# Fitting a nanobody to a putative lysozyme

The starting design is a nanobody that sits across a helix of its target, a putative lysozyme, and reaches toward a neighbouring strand. Every structure and every effect on binding described here is computed rather than measured.

Target sequence: MSKYLISIEDSIKDILSTPIGSRVMLPQYGSRLFELIDRRVNDEFRADLSYFVIEAVQRWEKRVQIDEVKLISLRDHKLSFKILLTNGKEIGVEI

Starting nanobody: QVQLQESGGGLVQAGGSLRLSCAASGNIDSILSMGWYRQAPGKEREFVAAIFEGGLTLYADSVKGRFTISRDNAKNTVYLQMNSLKPEDTAVYYCASNRGDYWGQGTQVTVSS

Residues are numbered sequentially along each chain, without an antibody numbering scheme. The target's Tyr51 meets all three binding loops, through the binder's Leu32 and Ser33 in CDR1, Phe52 in CDR2, and Asn98 and Arg99 in CDR3. The binder's Glu53 hydrogen-bonds to target Gln58 at one end of the helix, while framework residues Phe47, Ala60 and Asp61 gather around target Asp43 at the other.

Each variant is made from, and compared with, the working design, meaning the best one so far.

## The loops around target Tyr51

What does S33T+F52L do? Its predicted effect is strongly negative. The binder's Ser33 touches target Tyr51, and its Phe52 lies against target Ser50, Tyr51 and Ile54, but the variant cannot be placed reliably. Threonine adds a methyl group and leucine gives up a flat ring; either could spoil the fit.

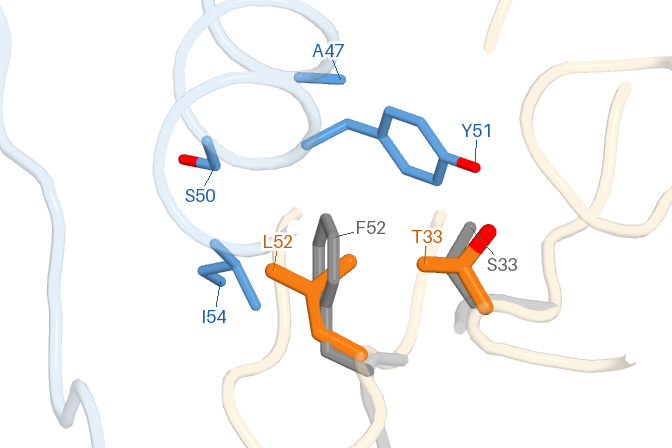
S33T+F52L is laid onto the earlier pose, with old side chains in gray, new ones in orange, and target Ala47, Ser50, Tyr51 and Ile54 in blue. Only one of the repeated predictions is pictured each time, with dashes for its possible hydrogen bonds; the text follows the consensus of the predictions, so the two can differ.

How does an aromatic ring fare in CDR1, with L32Y? The predicted effect is strongly negative. The binder's Leu32 nestles among target Tyr51, Ile54 and Glu55, and with tyrosine no dependable binding mode emerges. A longer, rigid side chain probably overfills this spot on the helix.

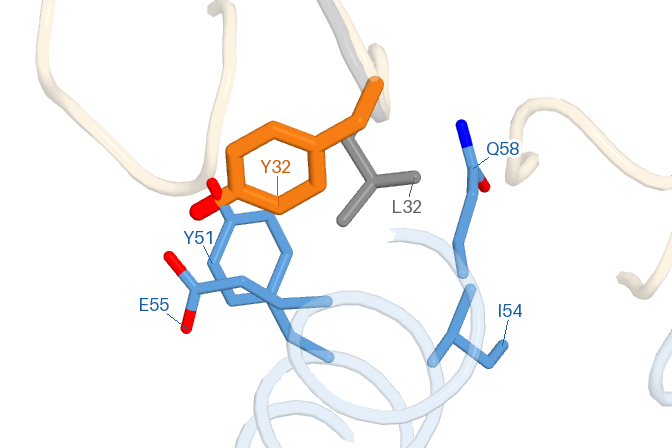
L32Y is laid onto the earlier pose beside target Tyr51, Ile54, Glu55 and Gln58.

What if that tyrosine comes with a smaller residue in CDR3, as L32Y+N98G? Again the prediction is sharply negative. Both original binder residues touch target Tyr51, and the variant has no clear placement. Since L32Y does such damage alone, we learn little about the glycine.

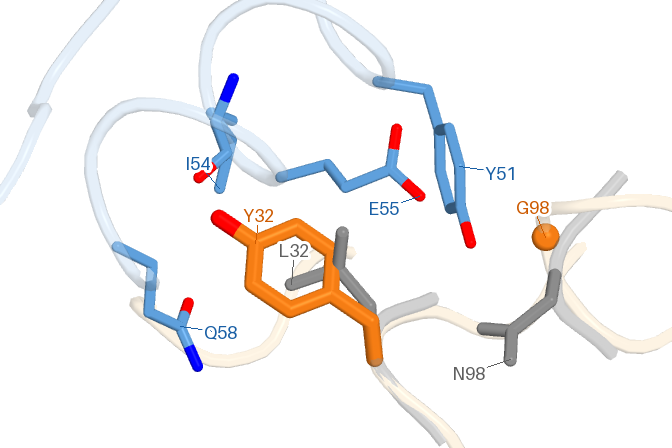
L32Y+N98G is overlaid on the earlier pose near target Tyr51, Ile54, Glu55 and Gln58.

Do two new rings, S33F+R99W, suit this surface? They have a large negative predicted effect. The binder's Arg99 lies along target Tyr51 and Phe52 and forms a salt bridge with target Asp48. Tryptophan cannot supply that charge, and phenylalanine may crowd the place where serine meets target Tyr51. The variant's position is too uncertain to tell which matters more.

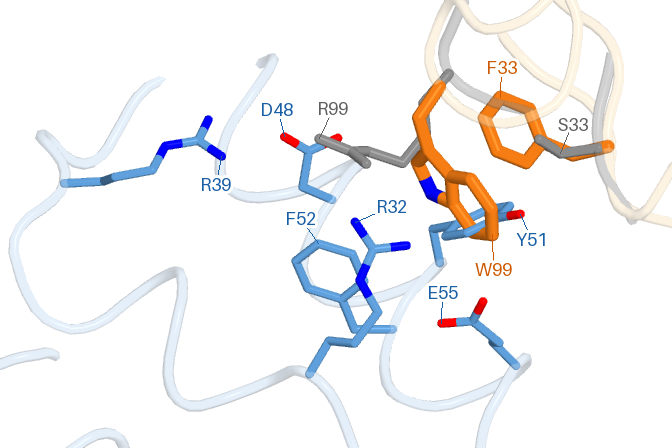
S33F+R99W is laid onto the earlier pose, with target residues including Asp48, Tyr51 and Phe52.

What about R99L on its own? The predicted effect is strongly negative, and no convincing complex forms. Leucine removes a positive charge from near the target's Arg32 and Arg39, but also gives up the bridge to target Asp48. Arginine's reach and charge pairing seem to be worth more than any repulsion costs.

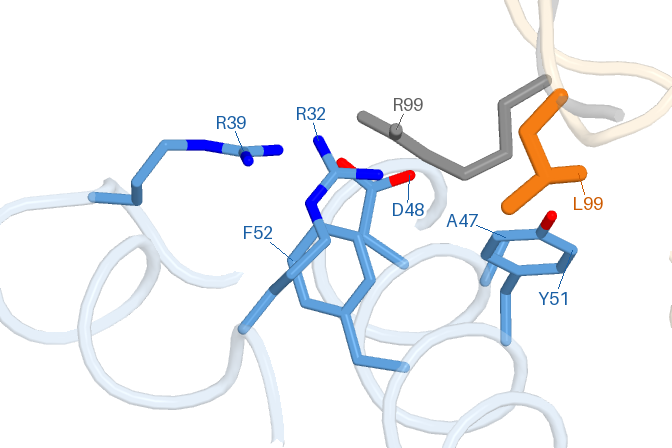
R99L is shown with target Arg32, Arg39, Ala47, Asp48, Tyr51 and Phe52.

What happens when S33G removes a small side chain? The effect is predicted to be negative, though less severely. Glycine only grazes target Tyr51, where serine rests against it. The binder's Leu32 and Asn98 also lose their contact with that ring, and its Glu53 loses the hydrogen bond to target Gln58. Serine therefore appears to help seat its neighbours.

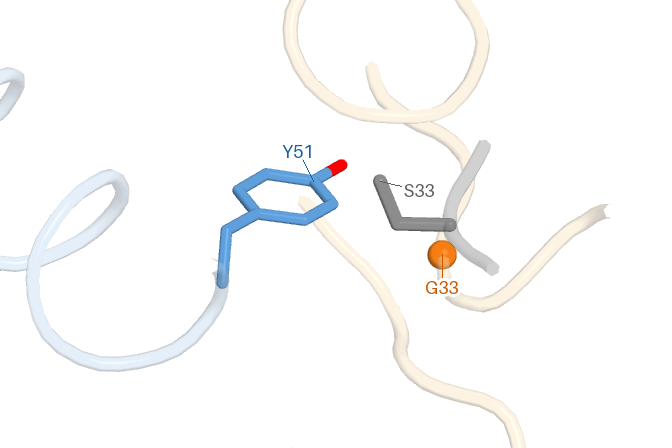
S33G is shown beside target Tyr51.

## CDR2 and its partners along the helix

How does L32Y+E53L compare? It comes out strongly negative in the prediction, with no trustworthy placement. Leucine cannot make the hydrogen bond that the binder's Glu53 offers target Gln58. But L32Y is sufficient for a loss this large, so the bond's value remains open.

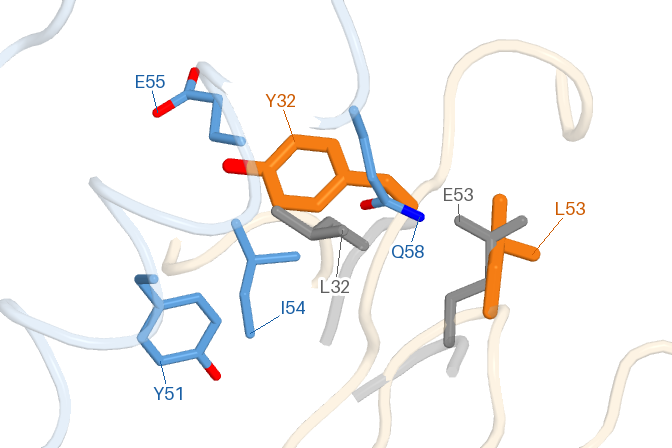
L32Y+E53L is shown with target Tyr51, Ile54, Glu55 and Gln58.

What follows from L58I+R99S? A large negative effect is predicted. The binder's Leu58 rests on target Ala47, and isoleucine moves its branch point closer to the backbone. Serine has neither the length nor the charge for a salt bridge to target Asp48. That echoes R99L, although the mutations are not separated and the new contacts cannot be read reliably.

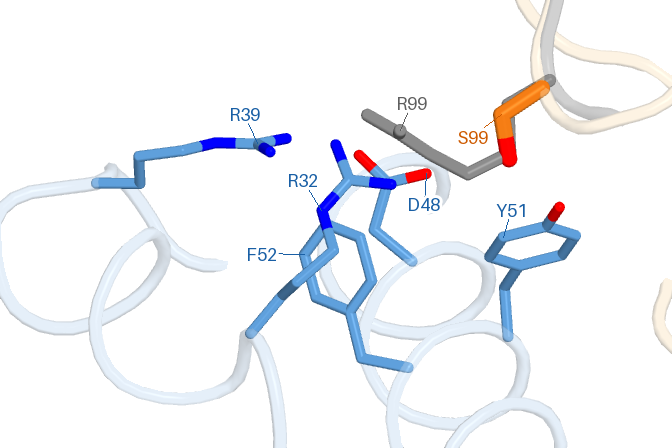
R99S is laid onto the earlier pose among target Arg32, Arg39, Asp48, Tyr51 and Phe52.

How does the helix receive F52K+N98S? The predicted effect is heavily negative, and the binder finds no definite seat. Lysine puts a charge where the binder's Phe52 covers target Tyr51 and Ile54, which is probably costly on so nonpolar a patch. Serine also shortens binder residue 98, another partner of target Tyr51.

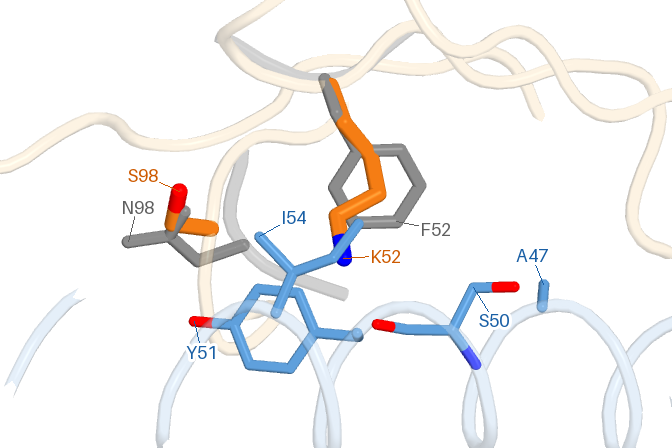
F52K+N98S is overlaid on the earlier pose by target Ala47, Ser50, Tyr51 and Ile54.

And if that ring is simply removed, by F52G? The predicted effect is negative. The nanobody adopts a different pose, in which its Gly52 just brushes target Ile37, in place of the ring's contacts with target Ser50, Tyr51 and Ile54. This suggests that the phenylalanine helps set the orientation of the whole binder.

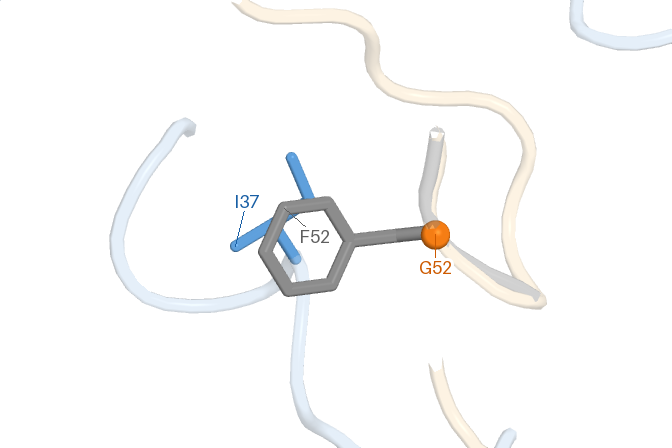
F52G is shown near target Ile37, with the old binder laid onto the new pose.

Where does S33D+L58I lead? To a strongly negative predicted effect, with the binding mode unresolved. Aspartate brings a charge up against target Tyr51, on a helix that already carries Asp48 and Glu55, so repulsion is plausible. Isoleucine could also disturb the contact with target Ala47, and neither mutation can be blamed alone.

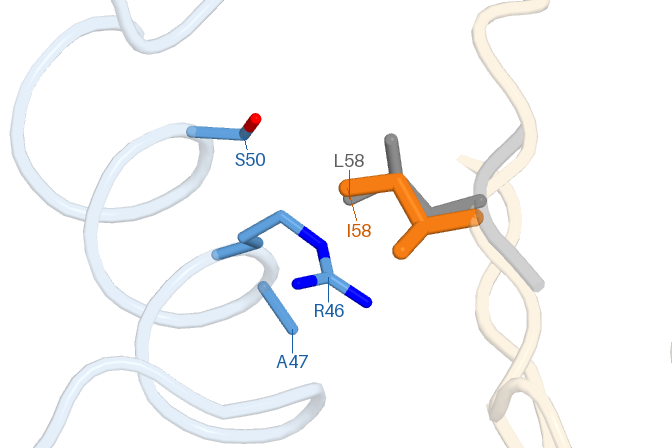
L58I is shown with target Arg46, Ala47 and Ser50.

## The CDR2 turn and the end of the helix

What does E53F+N98R bring? Its predicted effect is strongly negative. Phenylalanine cannot keep the binder's hydrogen bond to target Gln58, while arginine replaces a compact, neutral neighbour of target Tyr51 with a long, charged one. Without a reliable model of the complex, both remain candidates.

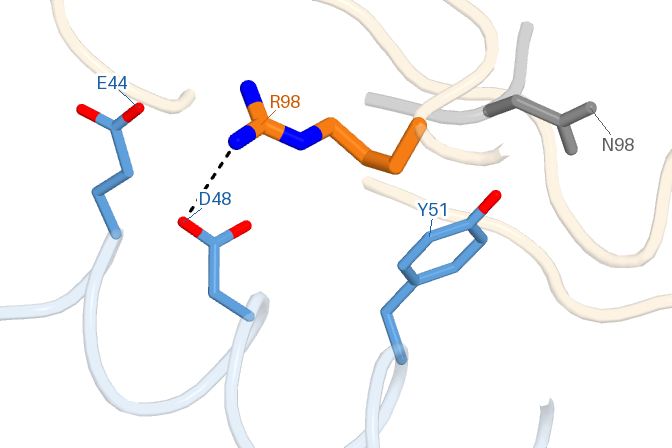
N98R is shown with target Glu44, Asp48 and Tyr51.

What about adding a side chain to the turn, with G54N? The predicted effect is positive. The binder's Gly54 has no lasting contact with the target, whereas Asn54 hydrogen-bonds to the backbone of target Ile66, in a loop just before the strand. A short amide suits an exposed backbone group, and the added bond probably explains the gain. This variant becomes the working design.

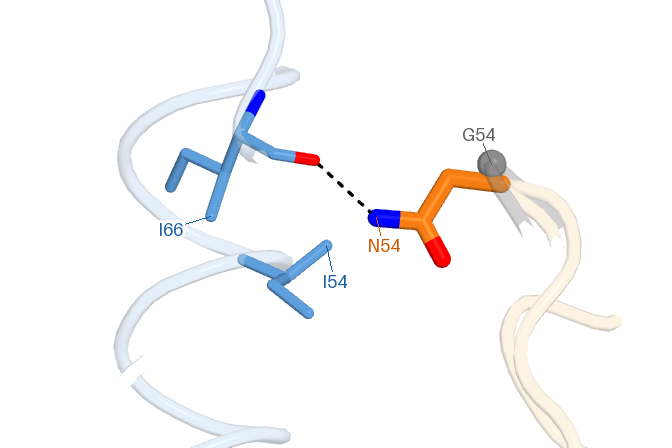
G54N is shown with target Ile54 and Ile66.

How does I28T+E53N fare on that background? Its effect is also predicted to be positive. Binder residue 28 makes no consistent target contact before or after, and Asn53 hydrogen-bonds to target Gln58 as glutamate does, so the contacts do not explain the gain. Shedding a negative charge near an acidic helix might help, as might a subtle change in CDR1. Both mutations are carried forward.

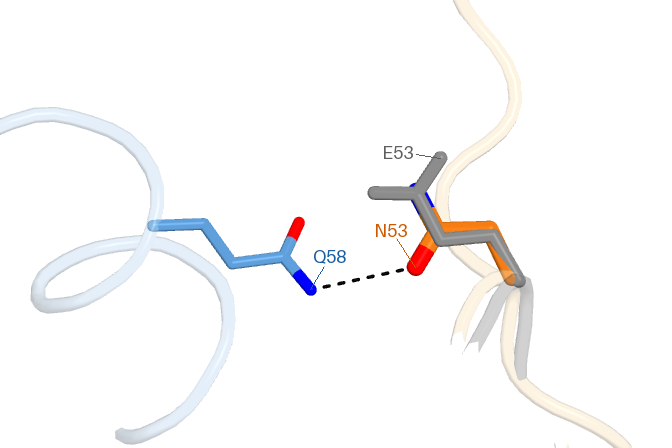
E53N is shown beside target Gln58.

## The helix face and the adjoining strand

What comes of L32W+R99H? The prediction is strongly negative, with no credible arrangement of the two proteins. Tryptophan is even bulkier than tyrosine for the space by target Tyr51, Ile54 and Glu55. Histidine, shorter than arginine and mostly neutral, is a poorer partner for target Asp48. Either could account for the loss.

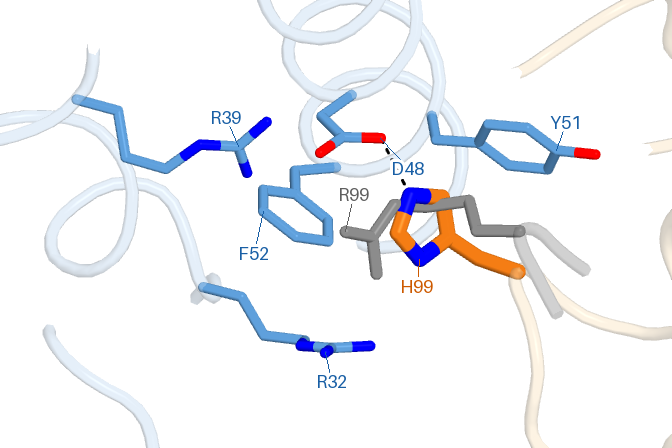
R99H is shown among target Arg32, Arg39, Asp48, Tyr51 and Phe52.

Which way does L56F+N98R move the design? Its predicted effect is strongly negative, and here the new contacts can be read. The binder's Leu56 only skims target Ser50, Ile54 and Asp67, whereas Phe56 presses against target Ile54 and Glu68. Binder Arg98 still touches target Tyr51, but lacks the hydrogen bond that Asn98 makes to it in the working design.

Arg98 also forms a salt bridge with target Asp48, while the binder's Arg99 loses both its bridge and its packing there. The new arginine seems to displace the old one, so a fresh contact may come at the price of a better one. A cost from the phenylalanine cannot be excluded.

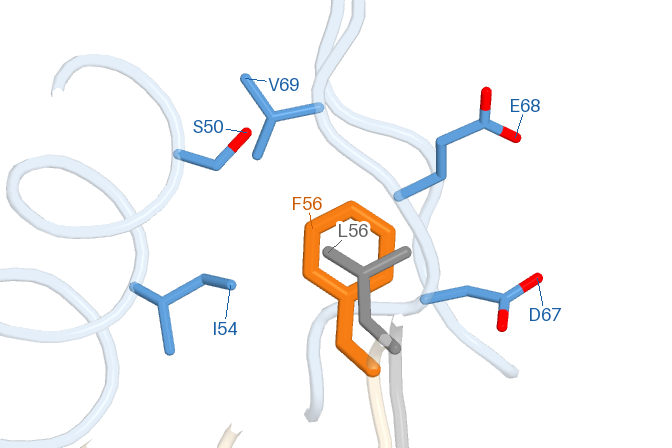
L56F is shown with target Ser50, Ile54, Asp67, Glu68 and Val69.

What about F52W+N53I? A large negative effect is predicted, and the binder's placement becomes uncertain. Tryptophan may be too broad for phenylalanine's site on target Ser50, Tyr51 and Ile54, and isoleucine has no polar side chain to offer target Gln58.

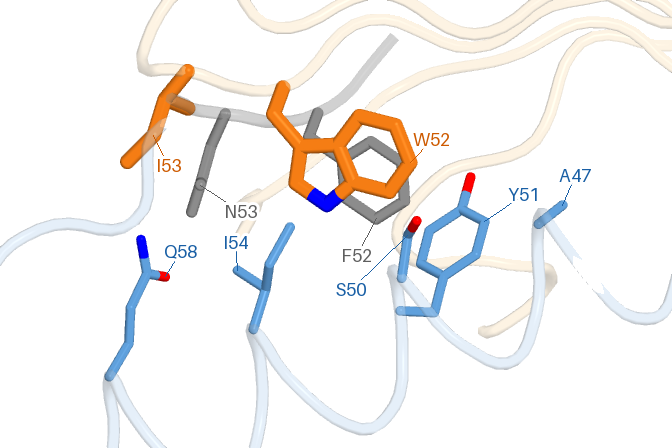
F52W+N53I is shown with target Ala47, Ser50, Tyr51, Ile54 and Gln58.

How does the target respond to L32V+L58R? The predicted effect is positive, and both mutations join the working design. The binder's Val32, though smaller than leucine, keeps the contacts with target Tyr51, Ile54 and Glu55. Its Arg58 still rests on target Ala47, and adds a hydrogen bond to target Ser50, a salt bridge with target Glu68 and a hydrogen bond to the backbone of target Val69. Nearby, binder Leu56 settles against target Asp67.

Arginine's hydrocarbon stem can do leucine's job while its charged tip links helix and strand. That is the likelier source of the gain, although valine's share is not isolated.

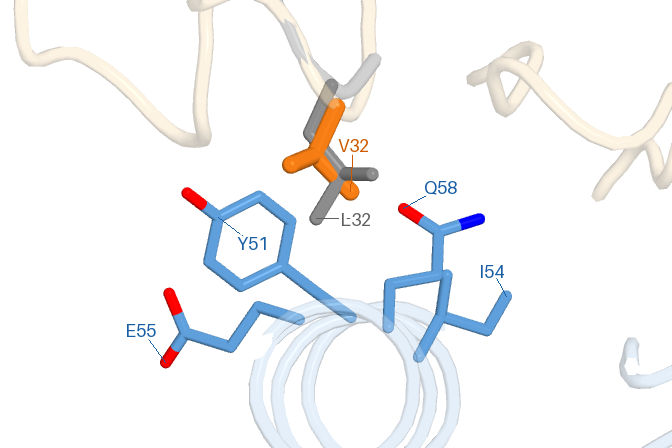
L32V is shown with target Tyr51, Ile54, Glu55 and Gln58.

What does F52W+N54L do? The predicted effect is strongly negative, leaving no well-defined complex. Leucine's side chain cannot reproduce the bond from binder Asn54 to the backbone of target Ile66, and tryptophan may again crowd target Tyr51 and Ile54. Both variants containing F52W also remove a hydrogen-bonding side chain, so the case against tryptophan is only suggestive.

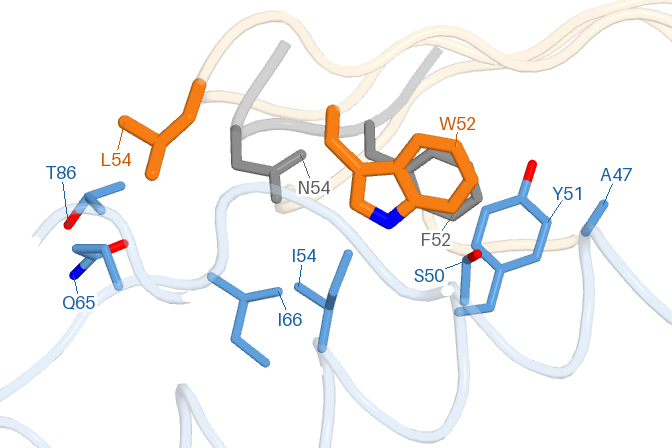
F52W+N54L is shown with target residues including Ser50, Tyr51, Ile54 and Ile66.

## The interface as a whole

The best design overall carries I28T+L32V+E53N+G54N+L58R. Relative to the start, the predicted effect is strongly positive, and the interface is modelled with confidence.

Final nanobody: QVQLQESGGGLVQAGGSLRLSCAASGNTDSIVSMGWYRQAPGKEREFVAAIFNNGLTRYADSVKGRFTISRDNAKNTVYLQMNSLKPEDTAVYYCASNRGDYWGQGTQVTVSS

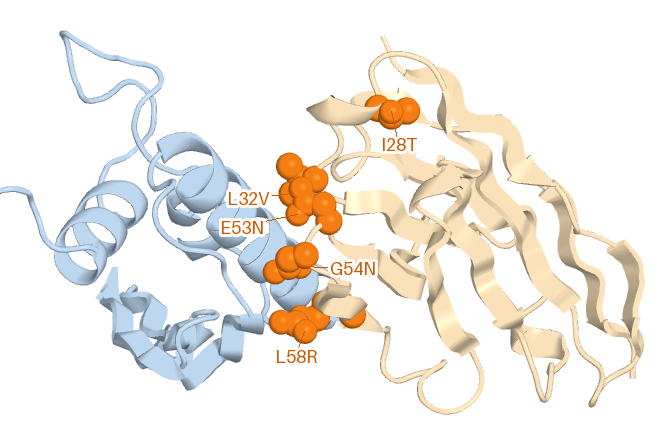
The whole final complex is shown with the target in pale blue, the binder in pale orange, and side chains that differ from the start as orange spheres.

What, then, does this target want from a binder? Around target Tyr51, the predictions favor a close fit from the binder's loops: valine or leucine at 32, serine at 33, phenylalanine at 52, and arginine at 99 to pair with target Asp48. Asparagine remains at binder position 98, though it is never changed alone. The framework contributes too, with Phe47 against target Asp43, Glu44 and Ala47, and Arg45 forming a salt bridge with target Glu44.

The predicted gains come with polar side chains in CDR2. The favored design has asparagine at 53 for target Gln58, asparagine at 54 for the backbone of target Ile66, and arginine at 58 to reach target Ser50, Glu68 and Val69.

The clearest things to avoid in the binder are tyrosine at 32, glycine at 33 or 52, and leucine at 99. Paired mutations also caution against other bulky or charged replacements around target Tyr51, including a second arginine at binder position 98. Overall, the predictions favor preserving the fit on the helix and extending hydrogen bonds and charge pairs toward the neighbouring loop and strand.